# Editing a minibinder against a staphylococcal heavy metal-associated domain

The binder covers a surface of the Staphylococcus heavy metal-associated domain-containing protein where a cysteine-bearing loop runs into a helix, beside a short helical turn and the strands that flank it. Small side chains leave backbone exposed in the middle of this patch, and charged residues line its rim. The binder, an 89-residue helical protein, lays its second and third helices across it.

Target sequence: MSEQKVKLMEEEMNVYRVQGFTCANCAGKFEKNVKKIPGVQDAKVNCGASKIDVYGNASVEELEKAGAFENLKVSPEKLANQTIQRVKDDT

Starting binder: PMLIRRIRRTIDKMKDLKDETDDEELKEDLQLAINFYQRQADMLETKLDNADSDKEREKVEDDLKDTAKFATRNFKDLREKVILALLLN

Predicted starting complex, target first:
């Protein structure tokens, strides 16, 4: 059915934990700021669950800069790193 | 006010959705959303009751509109994830 469609971008979705939201308006501002980062095609903030889905590529530093107005803390939650989690420690 | 009731109704829908899923991560996400919007609704209701000027009241109303919008979107996104989890199970 909907296997690997032609939407390669679905595999570039990264989920980040974002802590510090005090209001929904602040979450909306953060989402807008993230969408302005070069390399980000879309973003969906889920302020209740303290997460943002980022479609595209952005560093944690860029994401934290986007939330600096509210002192948001951003950390990776899951995943696009799945492919980078390779063996640095040489199994 | 009507916006506060809309937010609280959305919270109730999140509670129902939480009971419909067996996915522990989605249950946790839903509980966090319930807690967040409950706090927001209570805080904004108090601010609206205590607003001393038309300017302050208008600011609170704008915050209520944003809160209602994000609550609805948050619920719909979580509902979609719950449905997907049930279909994949």
């Amino acid at each position: 059915m909907s296997e690997q469609k032609v939407k390669l971008m679905e595999e570039e979705m990264n989920v980040y934990r974002v802590q510090g939201f005090t209001c929904a308006n602040c979450a909306g501002k953060f989402e807008k700021n993230v969408k302005k980062i070069p390399g980000v095609q879309d973003a969906k903030v889920n302020c209740g669950a303290s997460k943002i889905d980022v479609y595209g590529n952005a560093s944690v530093e860029e994401l934290e800069k986007a939330g600096a107005f509210e002192n948001l803390k951003v950390s990776p939650e899951k995943l696009a790193n799945q492919t980078i989690q390779r063996v640095k420690d040489d199994t | 006010p009507m916006l506060i009731r809309r937010i609280r109704r959305t919270i109730d829908k999140m509670k129902d959705l939480k009971d419909e899923t067996d996915d522990e991560e989605l249950k946790e996400d839903l509980q966090l959303a319930i807690n967040f919007y409950q706090r927001q609704a209570d805080m904004l209701e108090t601010k609206l009751d205590n607003a001393d000027s038309d300017k302050e009241r208008e600011k609170v109303e704008d915050d209520l509109k944003d809160t209602a919008k994000f609550a609805t979107r948050n619920f719909k996104d979580l509902r979609e994830k719950v449905i997907l989890a049930l279909l994949l199970n």

All structures and outcomes here are computed, with each predicted complex judged at its interface, and none is measured. Each trial makes one edit to the reference, the best design so far, which is initially the starting binder.

## Trial 1: F36W

The binder's F36, on helix 2, rests against the target's F21, C23, C47 and G48. Enlarging it to tryptophan leaves predicted affinity about where it was. W36 trades F21 for A24, while the binder's F70 picks up the target's A27 and C47, and the binder's R73 comes near the like-charged K35. These shifts may cancel, and the edit is not kept.

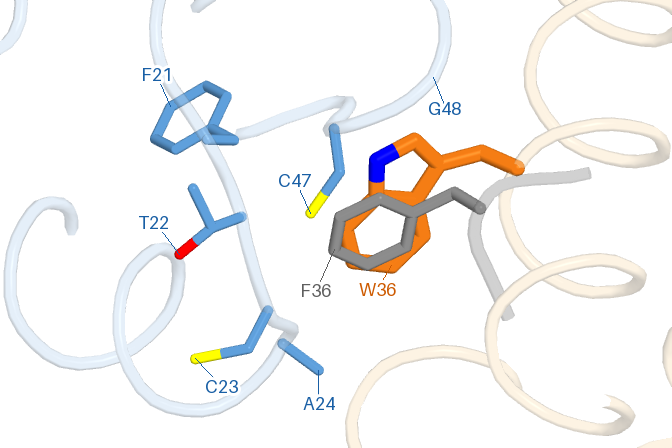
F36W beside the target's F21, C23, A24, C47 and G48, with the old side chain gray, the new one orange and target residues blue. Each close-up shows one of several predicted models, with close polar atoms joined by dashes; a bond that most other predictions lack is treated as absent in the text.

## Trial 2: A33N

One turn earlier, the binder's A33 sits against the target's G48. With asparagine here, the design scores level with the reference. N33 retains that contact and hydrogen-bonds to the target's N46, perhaps only repaying the cost of taking an amide out of water.

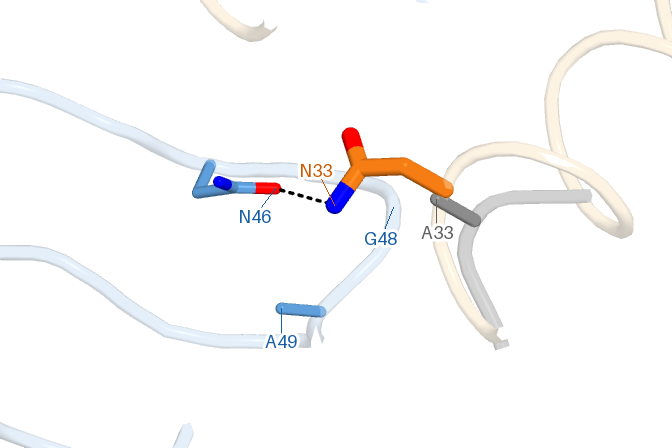
A33N near the target's N46, G48 and A49.

## Trial 3: E25K

E25, on binder helix 2, forms salt bridges with the target's K51 and K78 but also lies near its E77. Reversing the charge makes no real difference to predicted affinity. K25 finds no lasting partner, and the binder's F70 gains the target's A27. Those salt bridges seem to be worth little in such mixed surroundings.

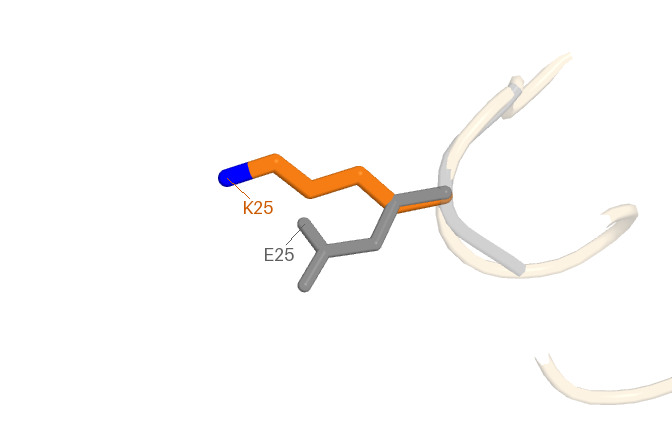
E25K, with the old binder overlaid on the new pose and no target residue near enough to draw.

## Trial 4: Q40M

The binder's Q40, on helix 2, hydrogen-bonds to the backbone of the target's T22. The methionine variant is about as likely to bind, by the model. M40 leans on T22 instead, and the binder's D29 adds contact with the target's K51, so packing apparently substitutes for the bond.

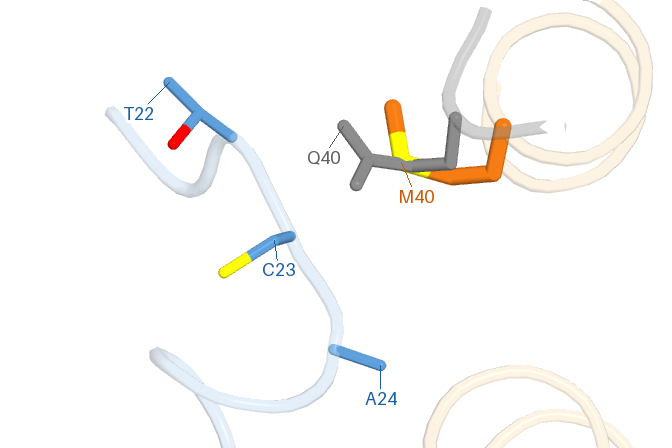
Q40M alongside the target's T22, C23 and A24.

## Trial 5: Y37K

Y37, also on binder helix 2, only grazes the target's C47 and G48. When it becomes lysine, predicted affinity falls sharply. The model cannot place this variant with confidence. Such light contacts do not explain the loss; the ring may support the binder's own helices, or a charge may be unwelcome so near the interface core.

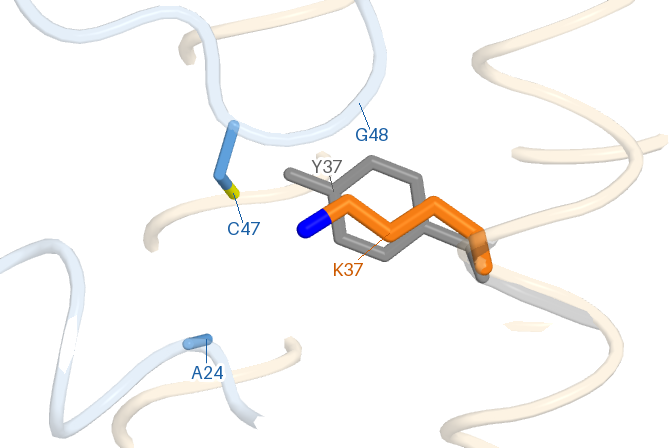
Y37K, with the variant overlaid on the earlier pose beside the target's A24, C47 and G48.

## Trial 6: D29E

On binder helix 2, D29 touches the target's A49 and pairs with its K51. Lengthening it to glutamate has no appreciable effect on predicted affinity. E29 keeps the salt bridge and gives up A49, suggesting that the latter contact is minor.

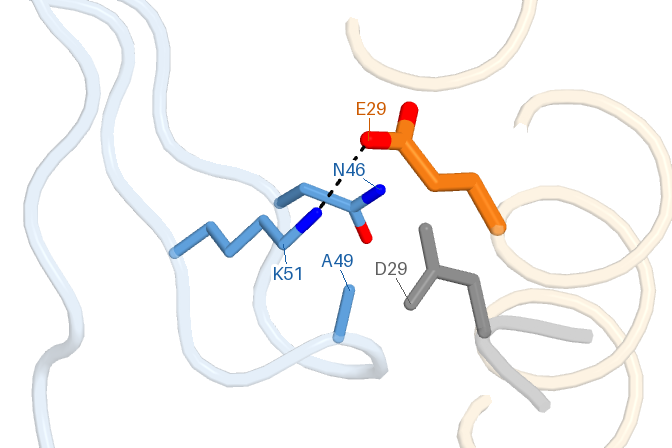
D29E near the target's N46, A49 and K51.

## Trial 7: D63S

The binder's D63, on helix 3, just reaches the target's N25. Serine scores much the same. S63 is equally peripheral, which probably explains the indifference, and the binder's R73 again approaches the target's K35.

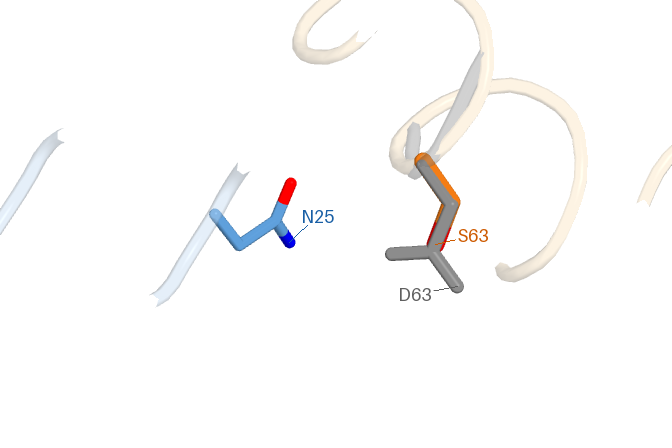
D63S near the target's N25, with the old binder overlaid on the new pose.

## Trial 8: D66Q

A turn along, the binder's D66 hydrogen-bonds to that same N25. Predicted affinity holds steady with glutamine. Q66 lies against N25 without the bond, so neither the bond nor the charge looks essential.

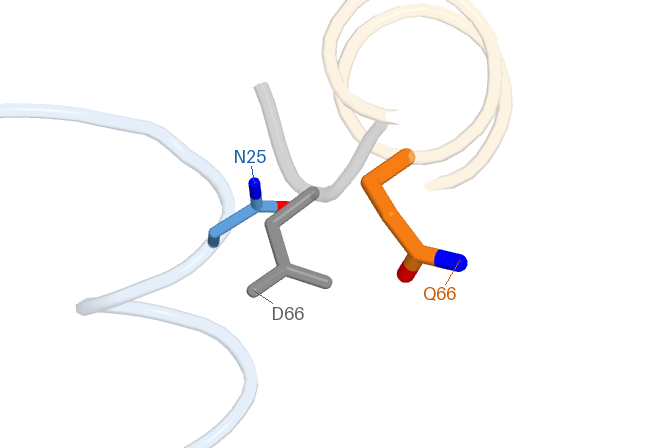
D66Q next to the target's N25.

## Trial 9: D77Q

D77, on binder helix 3, sits near another acid, the target's D53. Neutralizing it to glutamine leaves the design on a par with the reference. Q77 only brushes the target's K44, V45 and N46, and whatever repulsion it relieves was presumably weak.

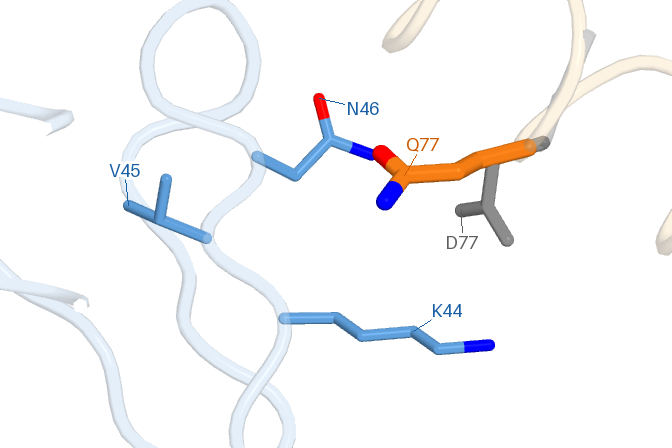
D77Q by the target's K44, V45 and N46.

## Trial 10: E25D

This edit shortens the binder's E25, partner of the target's K51 and K78, while preserving its charge. By the model, binding is neither more nor less likely. D25 makes no persistent target contact, and the binder's D29 slips off A49. As with lysine, the salt bridges appear dispensable.

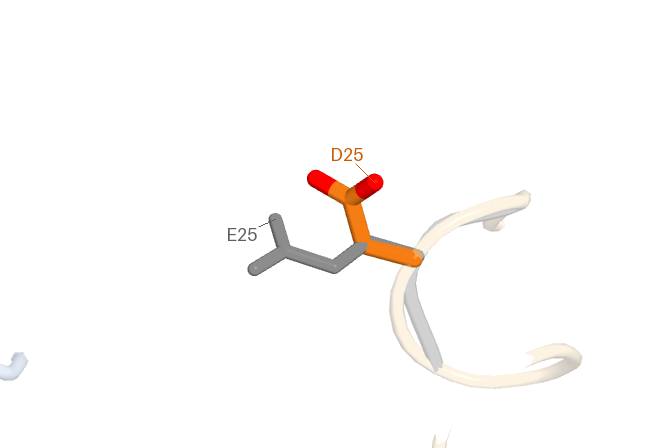
E25D, with the old binder overlaid on the new pose and no target residue within drawing range.

## Trial 11: L78V

The binder's L78, on helix 3, makes glancing contact with the target's N46. Trimming it to valine leaves predicted affinity essentially unchanged. V78 no longer reaches the target consistently, but there was probably little to lose.

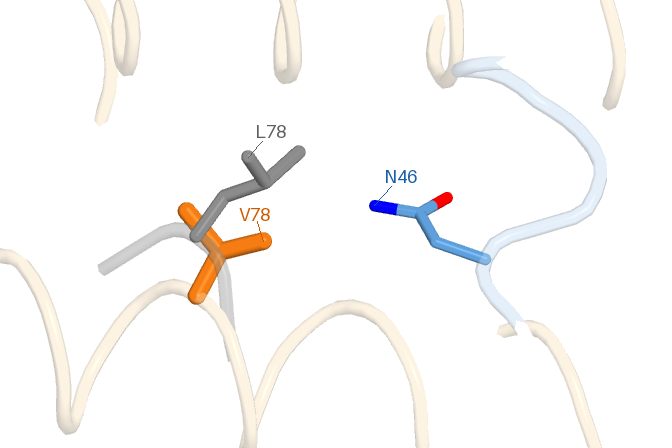
L78V near the target's N46.

## Trial 12: F70I

F70, in the middle of binder helix 3, covers the target's A24, G28 and V45. Isoleucine scores about even with the reference. I70 touches only A24, which the binder's F36 and T67 now also contact, while R73 nears the target's K35. The neighbors may compensate for the missing ring.

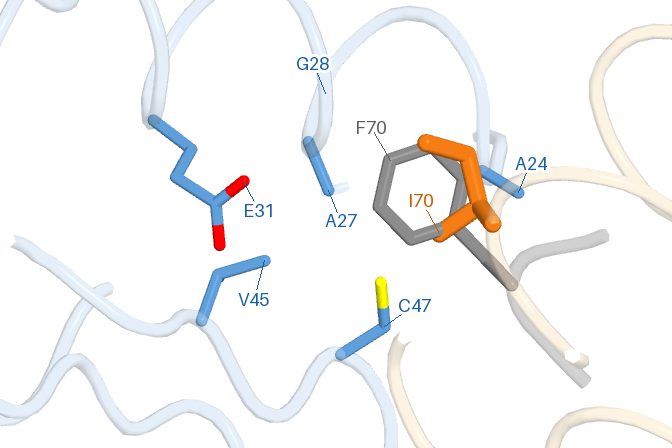
F70I facing the target's A24, A27, G28, V45 and C47.

## Trial 13: F70M

The same F70, over the target's A24, G28 and V45, now becomes methionine. Predicted affinity rises. M70 contacts A24, A27, V45 and C47; the binder's N74 gains a hydrogen bond from its backbone to the target's N46, and D29 settles against K51. A flexible, unbranched nonpolar chain probably follows the groove between the target's helix and strand better than a rigid ring or branched isoleucine does. F70M is carried forward as the new reference.

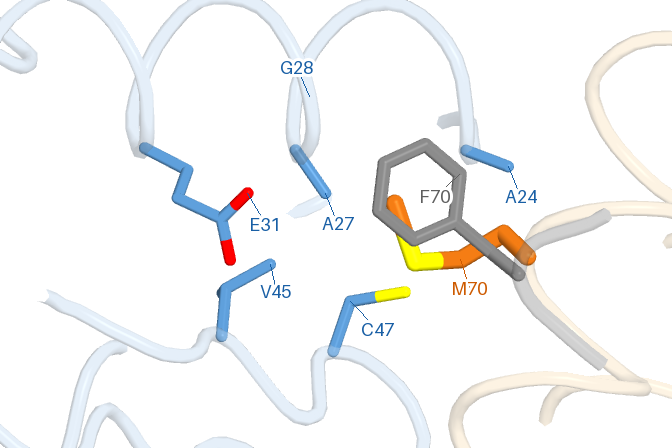
F70M among the target's A24, A27, G28, V45 and C47.

## Trial 14: D29W

In this reference, the binder's D29 lies against the target's A49 and K51 and forms a salt bridge with the lysine. Tryptophan brings no clear change in predicted affinity. W29 touches both residues, but K51 loses its bridges to positions 29 and 25. It pairs instead with the binder's D77, which also hydrogen-bonds to N46, and comes near the binder's like-charged K81. The rim seems able to exchange partners at little net cost.

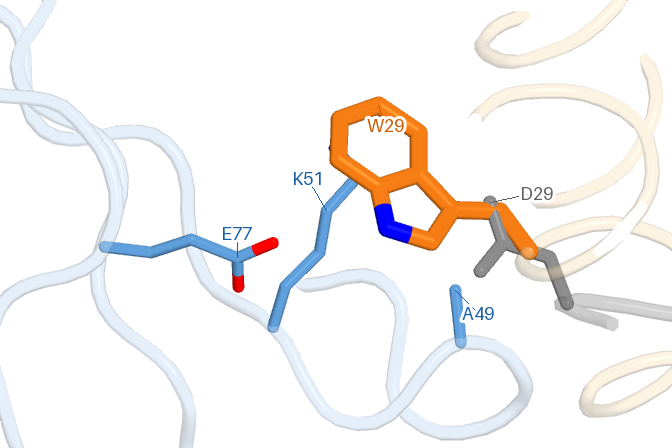
W29 replacing D29 beside the target's A49, K51 and E77.

## Trial 15: F36W

With M70 in place, the binder's F36 contacts the target's F21, C47 and G48. Changing it to tryptophan makes the design far more likely to bind, by the model. W36 keeps those contacts, adds C23 and hydrogen-bonds to the backbone of F21. The indole offers both a broad face and an NH donor, which phenylalanine lacks.

The same edit was neutral in trial 1, where that bond did not form, and the two variants differ only at position 70. Methionine plausibly lets the binder seat so that the indole meets the loop. F36W joins F70M in the reference.

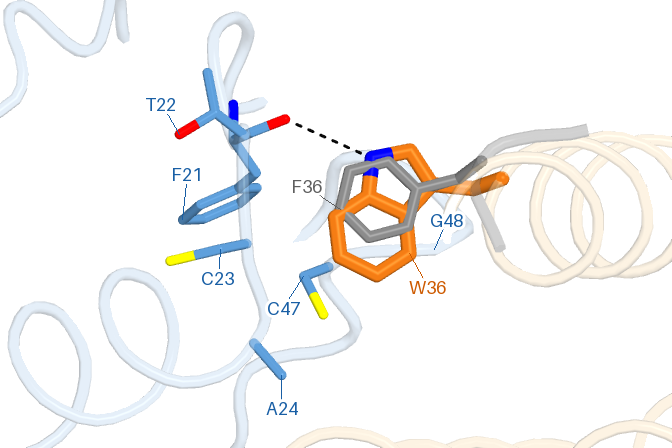
F36W in the M70 background, against the target's F21, C23, C47 and G48.

## Trial 16: D19K

D19, on binder helix 1, has no regular contact with the target. The lysine variant scores alongside the reference. K19 makes none either, so the charge is likely too remote to matter.

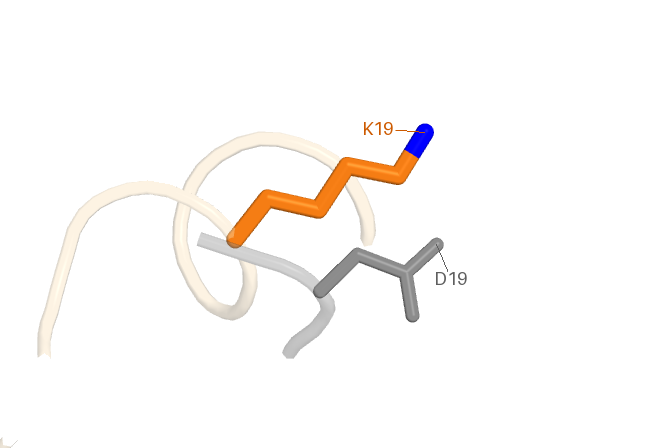
D19K, with no target residue close enough to appear.

## Trial 17: W36N

The binder's W36, bonded to the target's F21 backbone and nestled against F21, C23, C47 and G48, is replaced by asparagine. The variant scores far below the reference, and no reliable binding arrangement emerges. Asparagine can donate a hydrogen bond, but presumably lacks the reach and nonpolar surface of either aromatic residue.

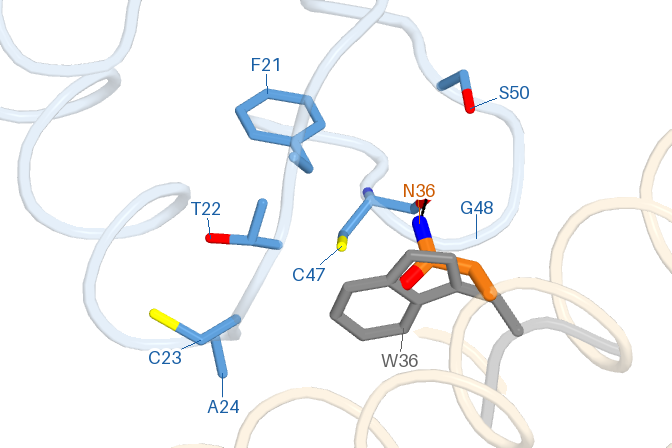
W36N near the target's F21, C23, C47 and G48.

## Trial 18: D66W

Here tryptophan replaces the binder's D66, which hydrogen-bonds to the target's N25. Predicted affinity falls. W66 rests on N25, and the binder's L78 loses the contact it has in this reference with the target's N46. Glutamine gave up the same bond harmlessly, albeit in the starting design, so bulk that displaces helix 3 is the likelier cause.

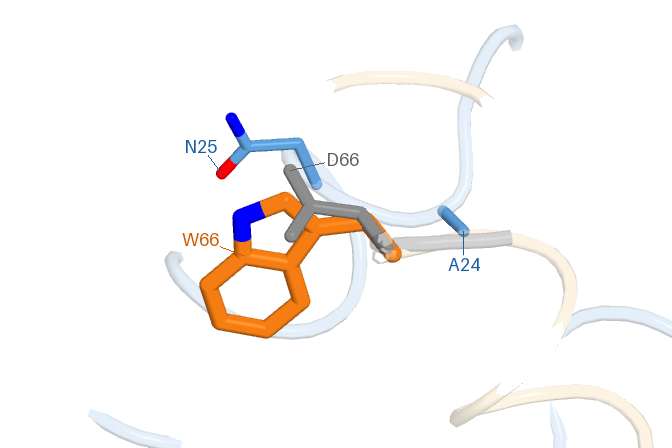
D66W beside the target's A24 and N25.

## Trial 19: M70Q

The binder's M70, lying across the target's A24, A27, V45 and C47, becomes glutamine, similar in length but polar. The model finds this design much less likely to bind. Q70 retains only A24 and C47. The binder's N74 loses a hydrogen bond to the C47 backbone and L78 leaves N46, although D66 now packs against N25. An amide probably suits this nonpolar groove poorly, since all three hydrophobic residues tried here are accommodated.

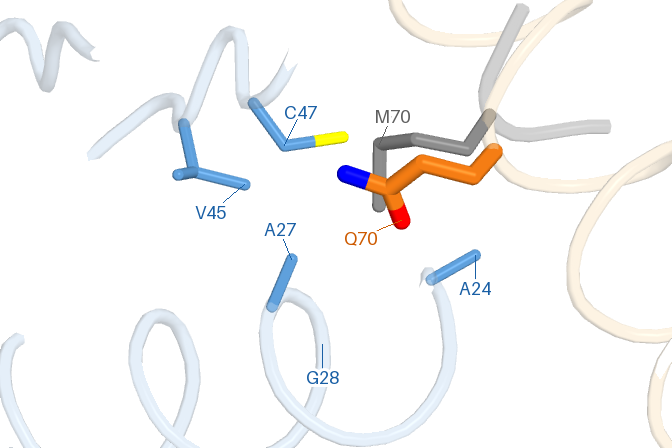
M70Q opposite the target's A24, A27, V45 and C47.

## F70M and F36W together

The best design overall carries just F70M and F36W. It scores far above the starting binder, and its interface is predicted with confidence.

Final binder: PMLIRRIRRTIDKMKDLKDETDDEELKEDLQLAINWYQRQADMLETKLDNADSDKEREKVEDDLKDTAKMATRNFKDLREKVILALLLN

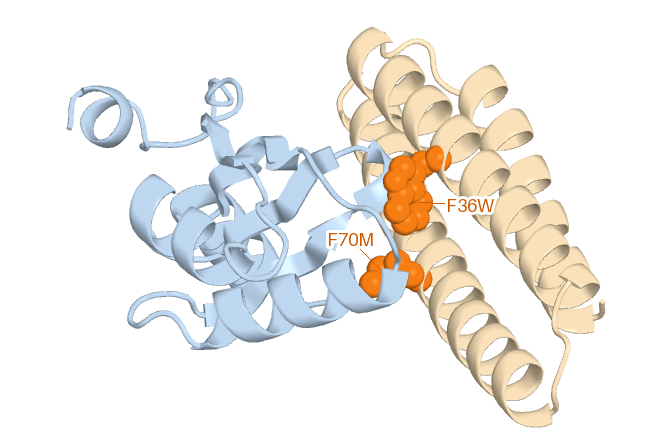
The final complex, with the target pale blue, the binder pale orange and the side chains changed by F36W and F70M as orange spheres.

## What this target wants

The predictions favor two anchors on either side of the target's C47. Binder position 36 wants a large aromatic, best a tryptophan that covers F21, C23, C47 and G48 and bonds to the F21 backbone. Position 70 wants a flexible hydrophobe, best a methionine spanning A24, A27, V45 and C47. Tryptophan's predicted advantage appears with M70 and not with F70, so a neutral edit can merit another try once the interface changes.

The binder's A33 and N74 add hydrogen bonds to the target's backbone, at G48 and at V45 and C47 respectively, though N74 was never varied. The rim is forgiving: the substitutions tried at binder positions 25, 29, 40, 63, 77 and 78 change little, and the salt bridges made by R73 and K81 remain untested.

The predictions argue against polar amides at either anchor and against tryptophan at 66, where a modest polar residue serves. They also favor keeping Y37 over lysine, however little of the target it touches.